# Substitutions in a minibinder against an EF-hand domain-containing protein

The starting design is a 70-residue helical minibinder that lays its first and third helices against an EF-hand domain-containing protein from the Terrabacteria group. No binder here has been made or tested; structures and binding effects alike are computed.

Target: MQIILEVPEILGEKLQQLGDRLPEALDRALRELAPAETISYQDDRQIVELLASQPSPEEILAIRPTPALQARMSQLLDRNKSGTLSAKEEVELDRYLLLEHWVRLAKAHAYKRLQTEA

Starting design: SLVDLIEEFDRMIEEGSDAEDIEEVLDEIKEEIEDLKENGDKESKEYAEIFEEIVVGMEWELEIYKERRR

This is the structural model for those sequences.
């Protein structure tokens, strides 16, 4: 895949200096630029802490799994389909499905509150 | 409403309903989300995107439900 950008001259020079390292540098920069306003969770502890903080309905709707958790869930689901899921991975998948269920209920109720409060 | 359908999906999973009936409810949820995307204002389209992520999780849960024969 090719991308073409117009950049300031000084930035262009710095990018050219990276050469073969440019993909790594971009990947690192994109990870650092992840939205600061994302309300993310990796595990049940973080979900409990988020909900205990008395979040607004808008904040609840902004809760989402981290990219790493999303990738792990997808991997576990693929292994489940292919029959290669270990017993430990089965417990892990069940745990993530339960977290998804709790977040879904919280978001449904938050959405309902916004519609009735408007 | 979208919320009522989501609660119905969850209740049907808990009650052990036929997977085909649960799948029909999920299809209705997807239709409601598409309506928000096509006919909603900017705020409604943002909500639709959030619920699309939720639907991915619901599809995963239904897949596991079908495997467990509940």
């Amino acid at each position: 895949m090719q991308i073409i950008l117009e950049v300031p001259e000084i930035l262009g020079e710095k990018l050219q200096q990276l050469g073969d390292r440019l993909p790594e540098a971009l990947d690192r920069a994109l990870r650092e630029l992840a939205p600061a306003e994302t309300i993310s969770y990796q595990d049940d502890r973080q979900i409990v802490e988020l909900l205990a903080s008395q979040p607004s309905p808008e904040e609840i709707l902004a809760i989402r799994p981290t990219p790493a958790l999303q990738a792990r869930m997808s991997q576990l689901l693929d292994r489940n389909k292919s029959g290669t899921l270990s017993a430990k991975e089965e417990v892990e998948l069940d745990r993530y499905l339960l977290l998804e269920h709790w977040v879904r209920l919280a978001k449904a109720h938050a959405y309902k509150r916004l519609q009735t409060e408007a | 409403s979208l919320v009522d359908l989501i609660e119905e999906f969850d209740r049907m999973i808990e009650e052990g309903s036929d997977a085909e009936d649960i799948e029909e409810v999920l299809d209705e949820i997807k239709e409601e989300i598409e309506d928000l995307k096509e006919n909603g204002d900017k705020e409604s389209k943002e909500y639709a995107e959030i619920f699309e992520e939720i639907v991915v999780g619901m599809e995963w849960e239904l897949e596991i439900y079908k495997e467990r024969r509940r």

On binder helix 1, V3 rests against target A108, Y111 and K112, while I6 and D10 meet target R104. Helix 3 runs from Y47, beside target L61, past W60, on target M73 and L77, to R68, which pairs with target D94. Each design is built on and compared with the best so far, called the template.

## L36I

Binder L36, on helix 2, only grazes target Y111. For the L36I variant, we'd expect binding on par with the template's. Isoleucine grazes the same ring, so side-chain branching probably matters little here. The starting design remains the template.

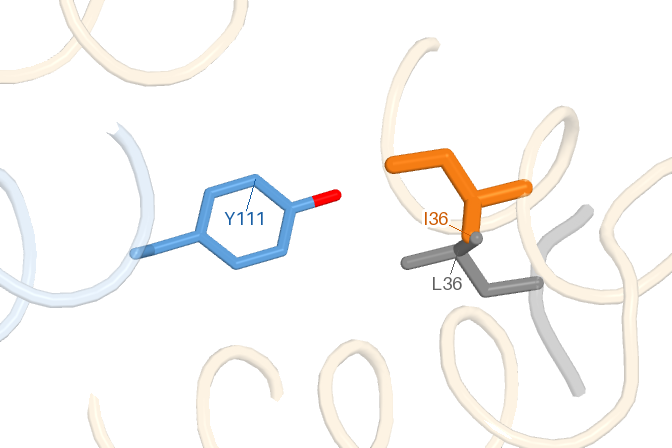
L36I near target Y111, with the old side chain gray, the new one orange and the target's residues blue. The close-ups each come from a single predicted structure, whose polar contacts are dashed; the text follows the consensus of the predictions, so the two can differ.

## L2F/E63Q

Binder L2 brushes target Y111, and E63 lies against target K81. Under L2F/E63Q, the predicted interface is neither stronger nor weaker. F2 packs more fully on Y111 and Q63 stays against K81, but the pair brings no evident benefit and is not kept.

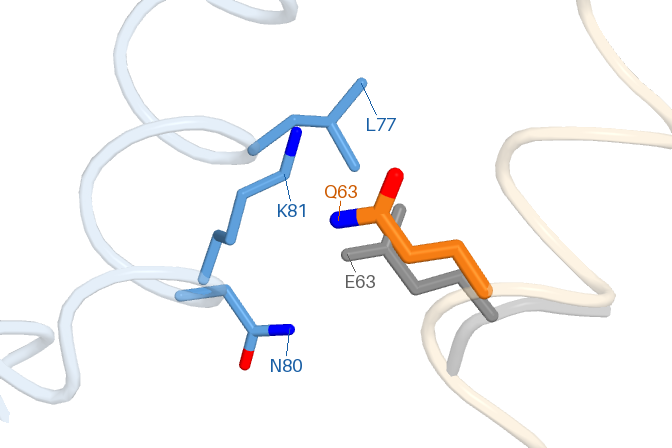
E63Q beside target L77, N80 and K81.

## L2M/V3I/D10L

Binder L2 and V3 sit by target Y111, while D10 touches target H101 and forms a salt bridge with R104. The computed effect on binding is severely detrimental. The binder can no longer be placed reliably. Leucine cannot pair with arginine, which is a plausible cause, though the other substitutions may contribute.

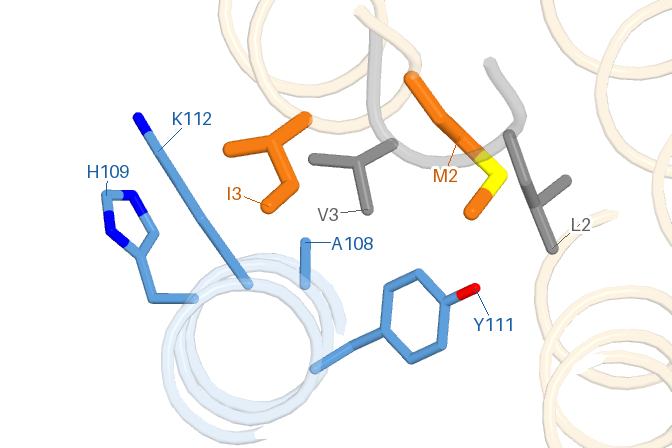
V3I and L2M with target A108, H109, Y111 and K112.

## E63D

Binder E63 leans on target K81 near the end of helix 3. With aspartate here, we'd expect binding much like the template's. The shorter side chain has no lasting target contact, suggesting that the touch on K81 is dispensable. The template stays.

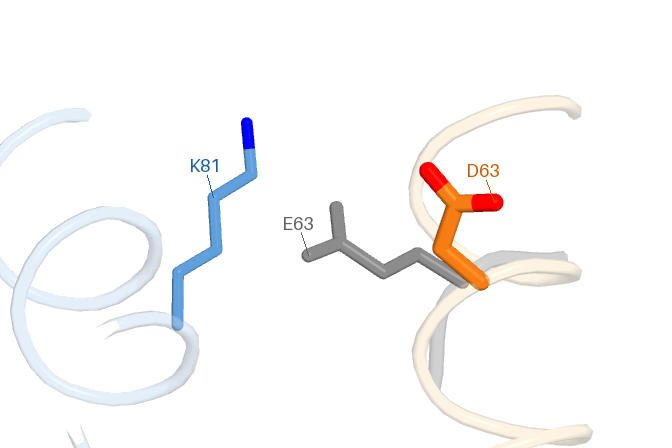
E63D beside target K81.

## I54V

Binder I54, midway along helix 3, packs against target R104 and K107. Under I54V, the modelled interface becomes stronger. Valine, one carbon smaller, keeps only the R104 contact, while binder F51 gains target L61. Less bulk may let the helix settle more comfortably. This design becomes the template.

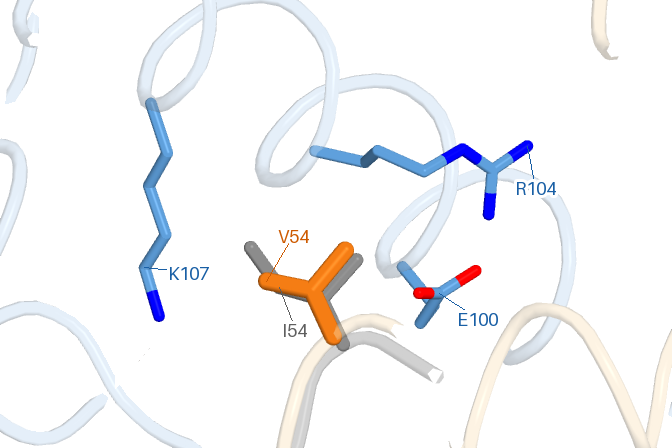
I54V among target E100, R104 and K107.

## L36A/K42N/E67D

Binder L36 skims target Y111, K42 skims target E32 and L33, and E67 hydrogen-bonds to target N80. The predicted effect on binding is neutral. Positions 36 and 42 lose contacts that were probably too faint to matter, and D67 preserves the hydrogen bond. None is carried forward.

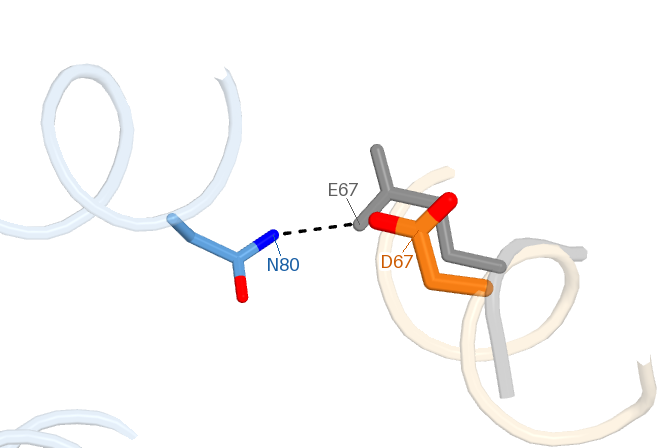
E67D beside target N80.

## D10S/Y47L/R68E

Binder D10 pairs with target R104, Y47 lies across target L61, Y111 and L114, and R68 forms salt bridges with target E90 and D94. For this variant, we'd expect far weaker binding than the template's.

S10 offers R104 only a hydrogen bond, L47 retains only Y111, and E68 puts negative charge beside D94. Each change could hurt, and new contacts, including a salt bridge from binder E7 to target K112, apparently cannot compensate.

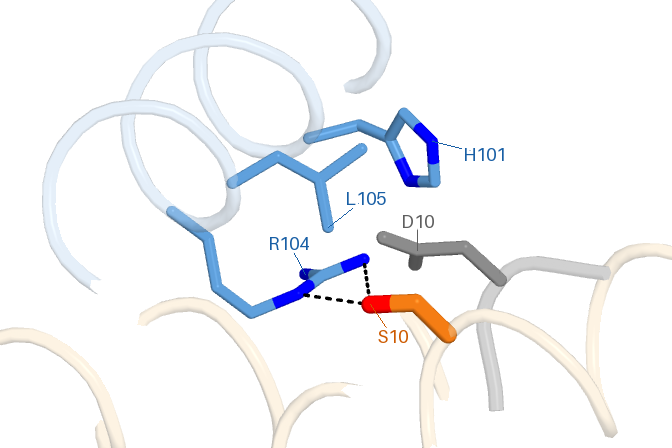
D10S with target H101, R104 and L105.

## Y47F

Binder Y47 covers the hydrophobic patch of target L61, Y111 and L114. Under Y47F, the interface is predicted to stay about as strong. Phenylalanine covers the same residues, implying that the ring does the work and the hydroxyl adds little. The template keeps tyrosine.

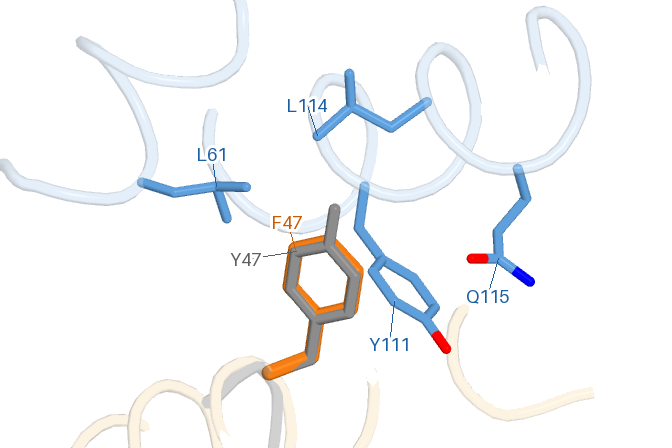
Y47F with target L61, Y111, L114 and Q115.

## K42R/V54T/R68N

Binder K42 sits at the fringe by target E32 and L33, V54 touches target R104, and R68 pairs with target E90 and D94. The modelled effect on binding is detrimental. T54 still meets R104, but neither R42 nor N68 holds a target contact. The lost salt bridges are a likely cause, although added polarity at 54 could also cost something.

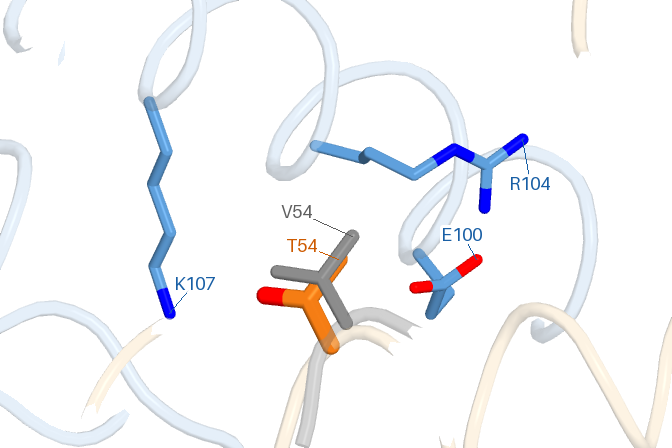
V54T among target E100, R104 and K107.

## E7P/I50M/E67P

Binder E7 has no stable target partner, I50 rests on target L61, and E67 hydrogen-bonds to target N80. We'd expect this variant to bind much more weakly than the template. M50 keeps L61, P67 loses N80, and binder V3 slips off target A108. These modest shifts hardly explain the drop. Proline lacks the backbone hydrogen that helices depend on, so strain in both contacting helices is a reasonable guess.

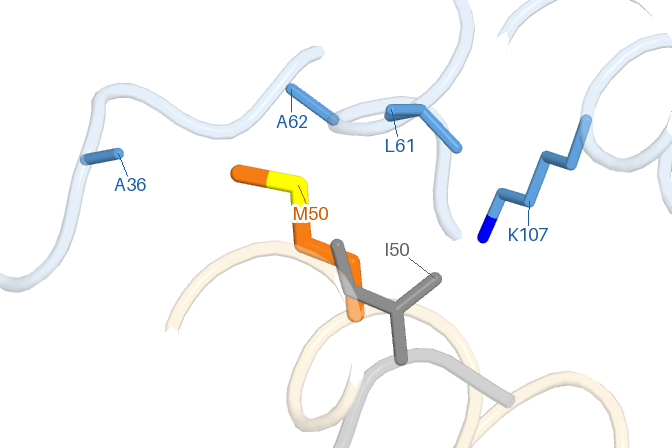
I50M with target A36, L61, A62 and K107.

## F51M/W60M/R68N

Binder F51 nestles among target L61, K107, A108 and Y111; W60 covers target M73 and L77; and R68 pairs with target E90 and D94. Under these substitutions, the predicted interface becomes far weaker. No trustworthy bound arrangement emerges. Removing both rings and the charge probably loosens helix 3 along its length, but their shares cannot be separated.

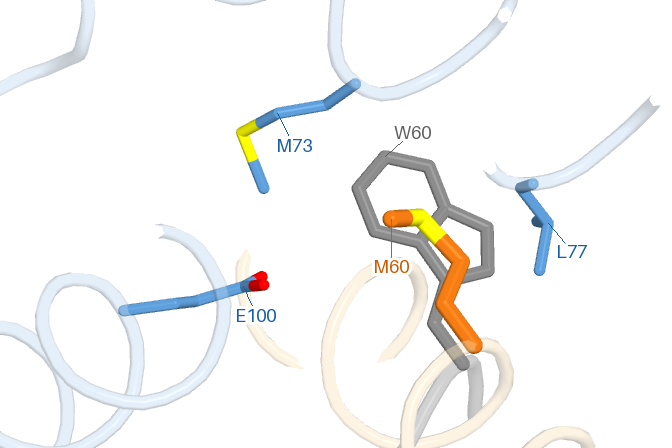
W60M with target M73, L77 and E100.

## M58V/W60V

Binder M58 lies along target R104, and W60 spans target M73 and L77. The computed effect on binding is unfavorable. V58 still touches R104, whereas V60 reaches L77 but not M73. Valine seems too small to replace tryptophan, and two more beta-branched residues may also suit the helix poorly.

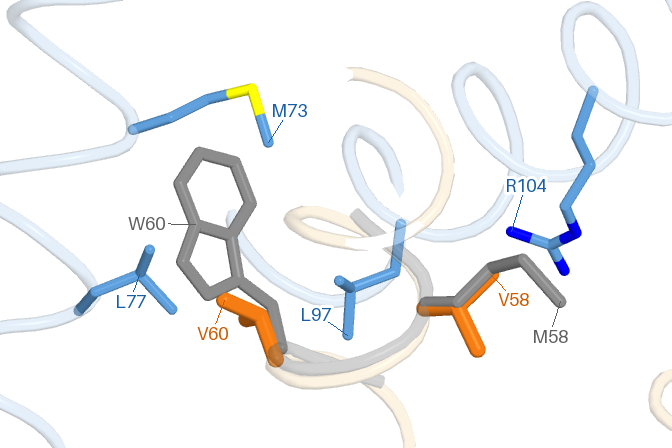
W60V and M58V with target M73, L77, L97 and R104.

## I50A/E61S

Binder I50 contacts target L61, and binder E61 forms a salt bridge with target R104. For I50A/E61S, we'd expect stronger binding than the template's.

A50 retains the leucine contact, and its backbone accepts a hydrogen bond from target K107, while S61 only brushes the target. Binder E53 moves its salt bridge from target R64 to K107 and gains target P65, and V54 now meets K107 too. The smaller side chains may permit a fit that outweighs the lost R104 pairing. Neither is tested alone, and both enter the template.

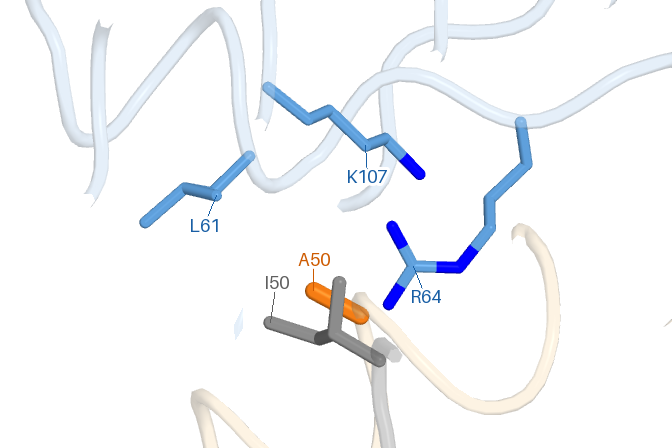
I50A with target L61, R64 and K107.

## E53R/W60N

Binder E53 now lies against target R64 and P65 and pairs with K107, while W60 covers target M73 and L77. Under E53R/W60N, the modelled interface weakens. R53 brings positive charge close to R64 and K107, and binder A50 and V54 lose their hold on K107. N60 misses M73. Repulsion and reduced packing probably both contribute.

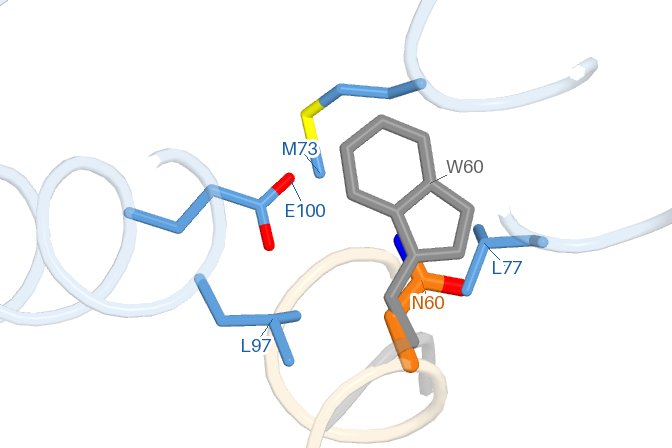
W60N with target M73, L77, L97 and E100.

## D10F/E49D/E53W

Binder D10 bonds with target H101 and R104, E49 grazes target R64, and E53 pairs with target K107. The predicted effect on binding is strongly detrimental. The binder's placement is too uncertain to read contacts from. Bulky aromatics presumably suit these basic sites poorly as replacements for the acids at 10 and 53.

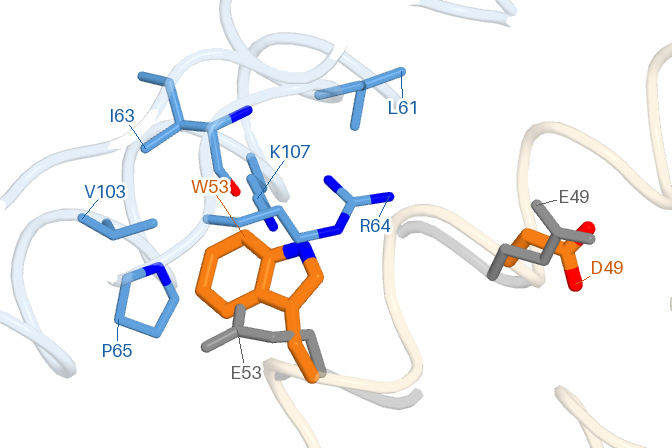
E53W and E49D, laid onto the template's pose, with target L61, R64, P65 and K107.

## Y47M/F51D

Binder Y47 and F51 share target L61 and Y111, with Y47 also reaching L114, and F51 reaching K107 and A108. We'd expect this variant to bind far less well than the template. M47 loses L114, and D51 keeps only Y111, though it adds a hydrogen bond there. Distant contacts go too, including binder I64 on target L93. Putting a charge into this largely hydrophobic cluster is likely costly.

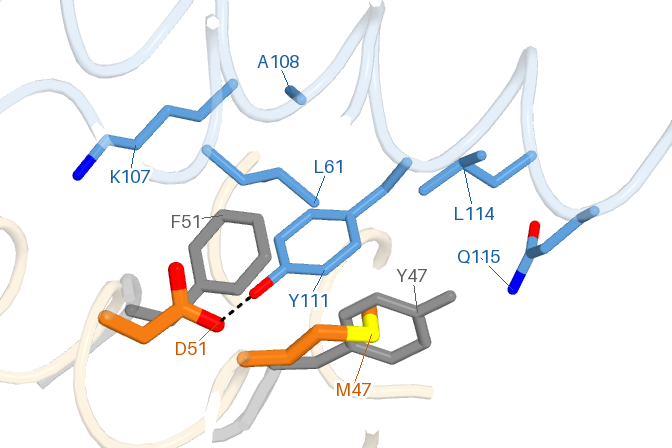
Y47M and F51D with target L61, K107, A108, Y111 and L114.

## D10E/E49R/I64L

Binder D10 engages target H101 and R104, E49 skims target R64, and I64 sits among target L77, L93 and L97. With these substitutions, the computed interface becomes weaker. E10 keeps its partners and adds target L105, but L64 loses L77, R49 has no steady partner, and binder E53 loses its salt bridge to target K107. Those losses may explain the decline.

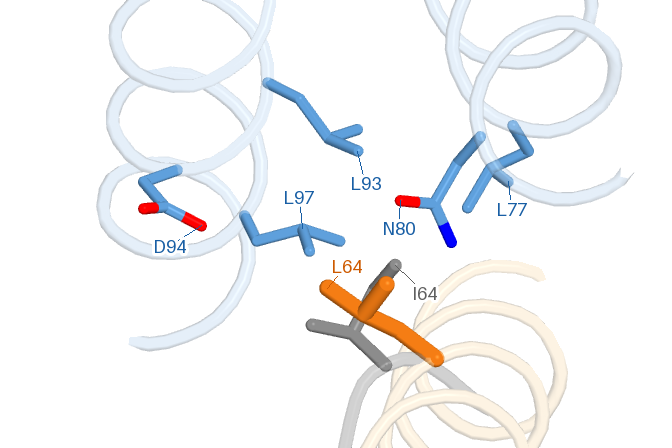
I64L with target L77, N80, L93, D94 and L97.

## E49R/E53M/R68L

Binder E49 lies near target R64, E53 pairs with target K107, and R68 pairs with target E90 and D94. The expected effect on binding is a large loss. No dependable bound position is found. Methionine and leucine cannot form salt bridges, so losing charge pairing at both 53 and 68 is a likely reason.

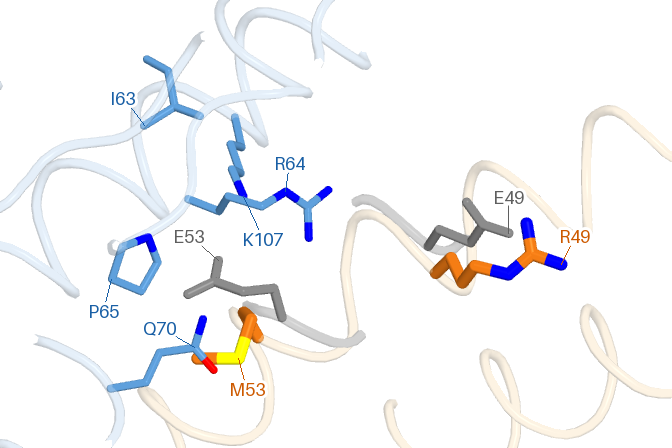
E53M and E49R with target R64, P65 and K107.

## E43R/E46F/E49D

Binder E43 and E46, early in helix 3, make no lasting target contact, and E49 grazes target R64. For this variant, we'd expect stronger binding than the template's. F46 packs among target P35, A36, E58, L61 and A62, while R43 and D49 only brush the target and binder F51 loses target A108. The new aromatic packing is the likeliest source of the gain, though no design isolates it. All three substitutions are kept.

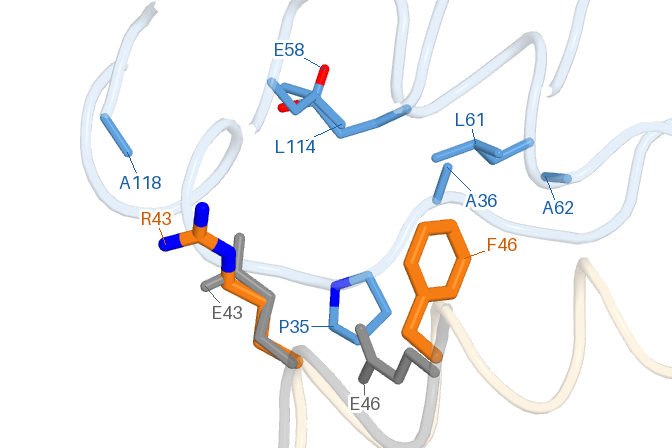
E46F and E43R with target P35, A36, E58, L61, A62 and L114.

## The final design

The best design overall carries E43R/E46F/E49D/I50A/I54V/E61S and is predicted to bind far more strongly than the starting design, with a confidently modelled interface.

Final sequence: SLVDLIEEFDRMIEEGSDAEDIEEVLDEIKEEIEDLKENGDKRSKFYADAFEEVVVGMEWSLEIYKERRR

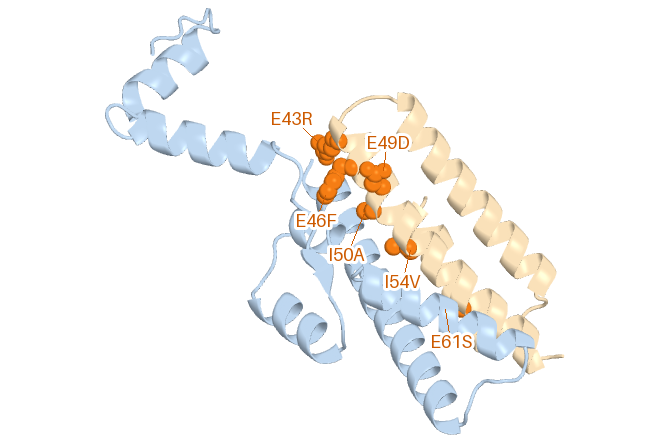
The whole final complex, with the target pale blue, the binder pale orange and the side chains that differ from the start as orange spheres.

## What this target wants from a binder

The predictions favor aromatic side chains at binder positions 46, 47 and 51, over the surface around target L61 and Y111; either tyrosine or phenylalanine serves at 47. Beside them, they favor small residues, alanine at 50 (tried together with serine at 61) and valine at 54. Binder W60 and I64 cover another hydrophobic patch, formed by target M73, L77, L93 and L97, while V3, I6 and M58 add packing along the target helix bearing R104 and Y111.

They also favor matched charges: acids at binder 10 and 53 facing target R104 and K107, and arginine at 68 facing target E90 and D94. Binder positions 36 and 63 tolerate the replacements tried.

The predictions disfavor designs that remove or reverse those charges, give up the rings at 47, 51 or 60, or put proline in the contacting helices. Because those changes all come in combinations, the warning is firmer for the overall pattern than for any single position.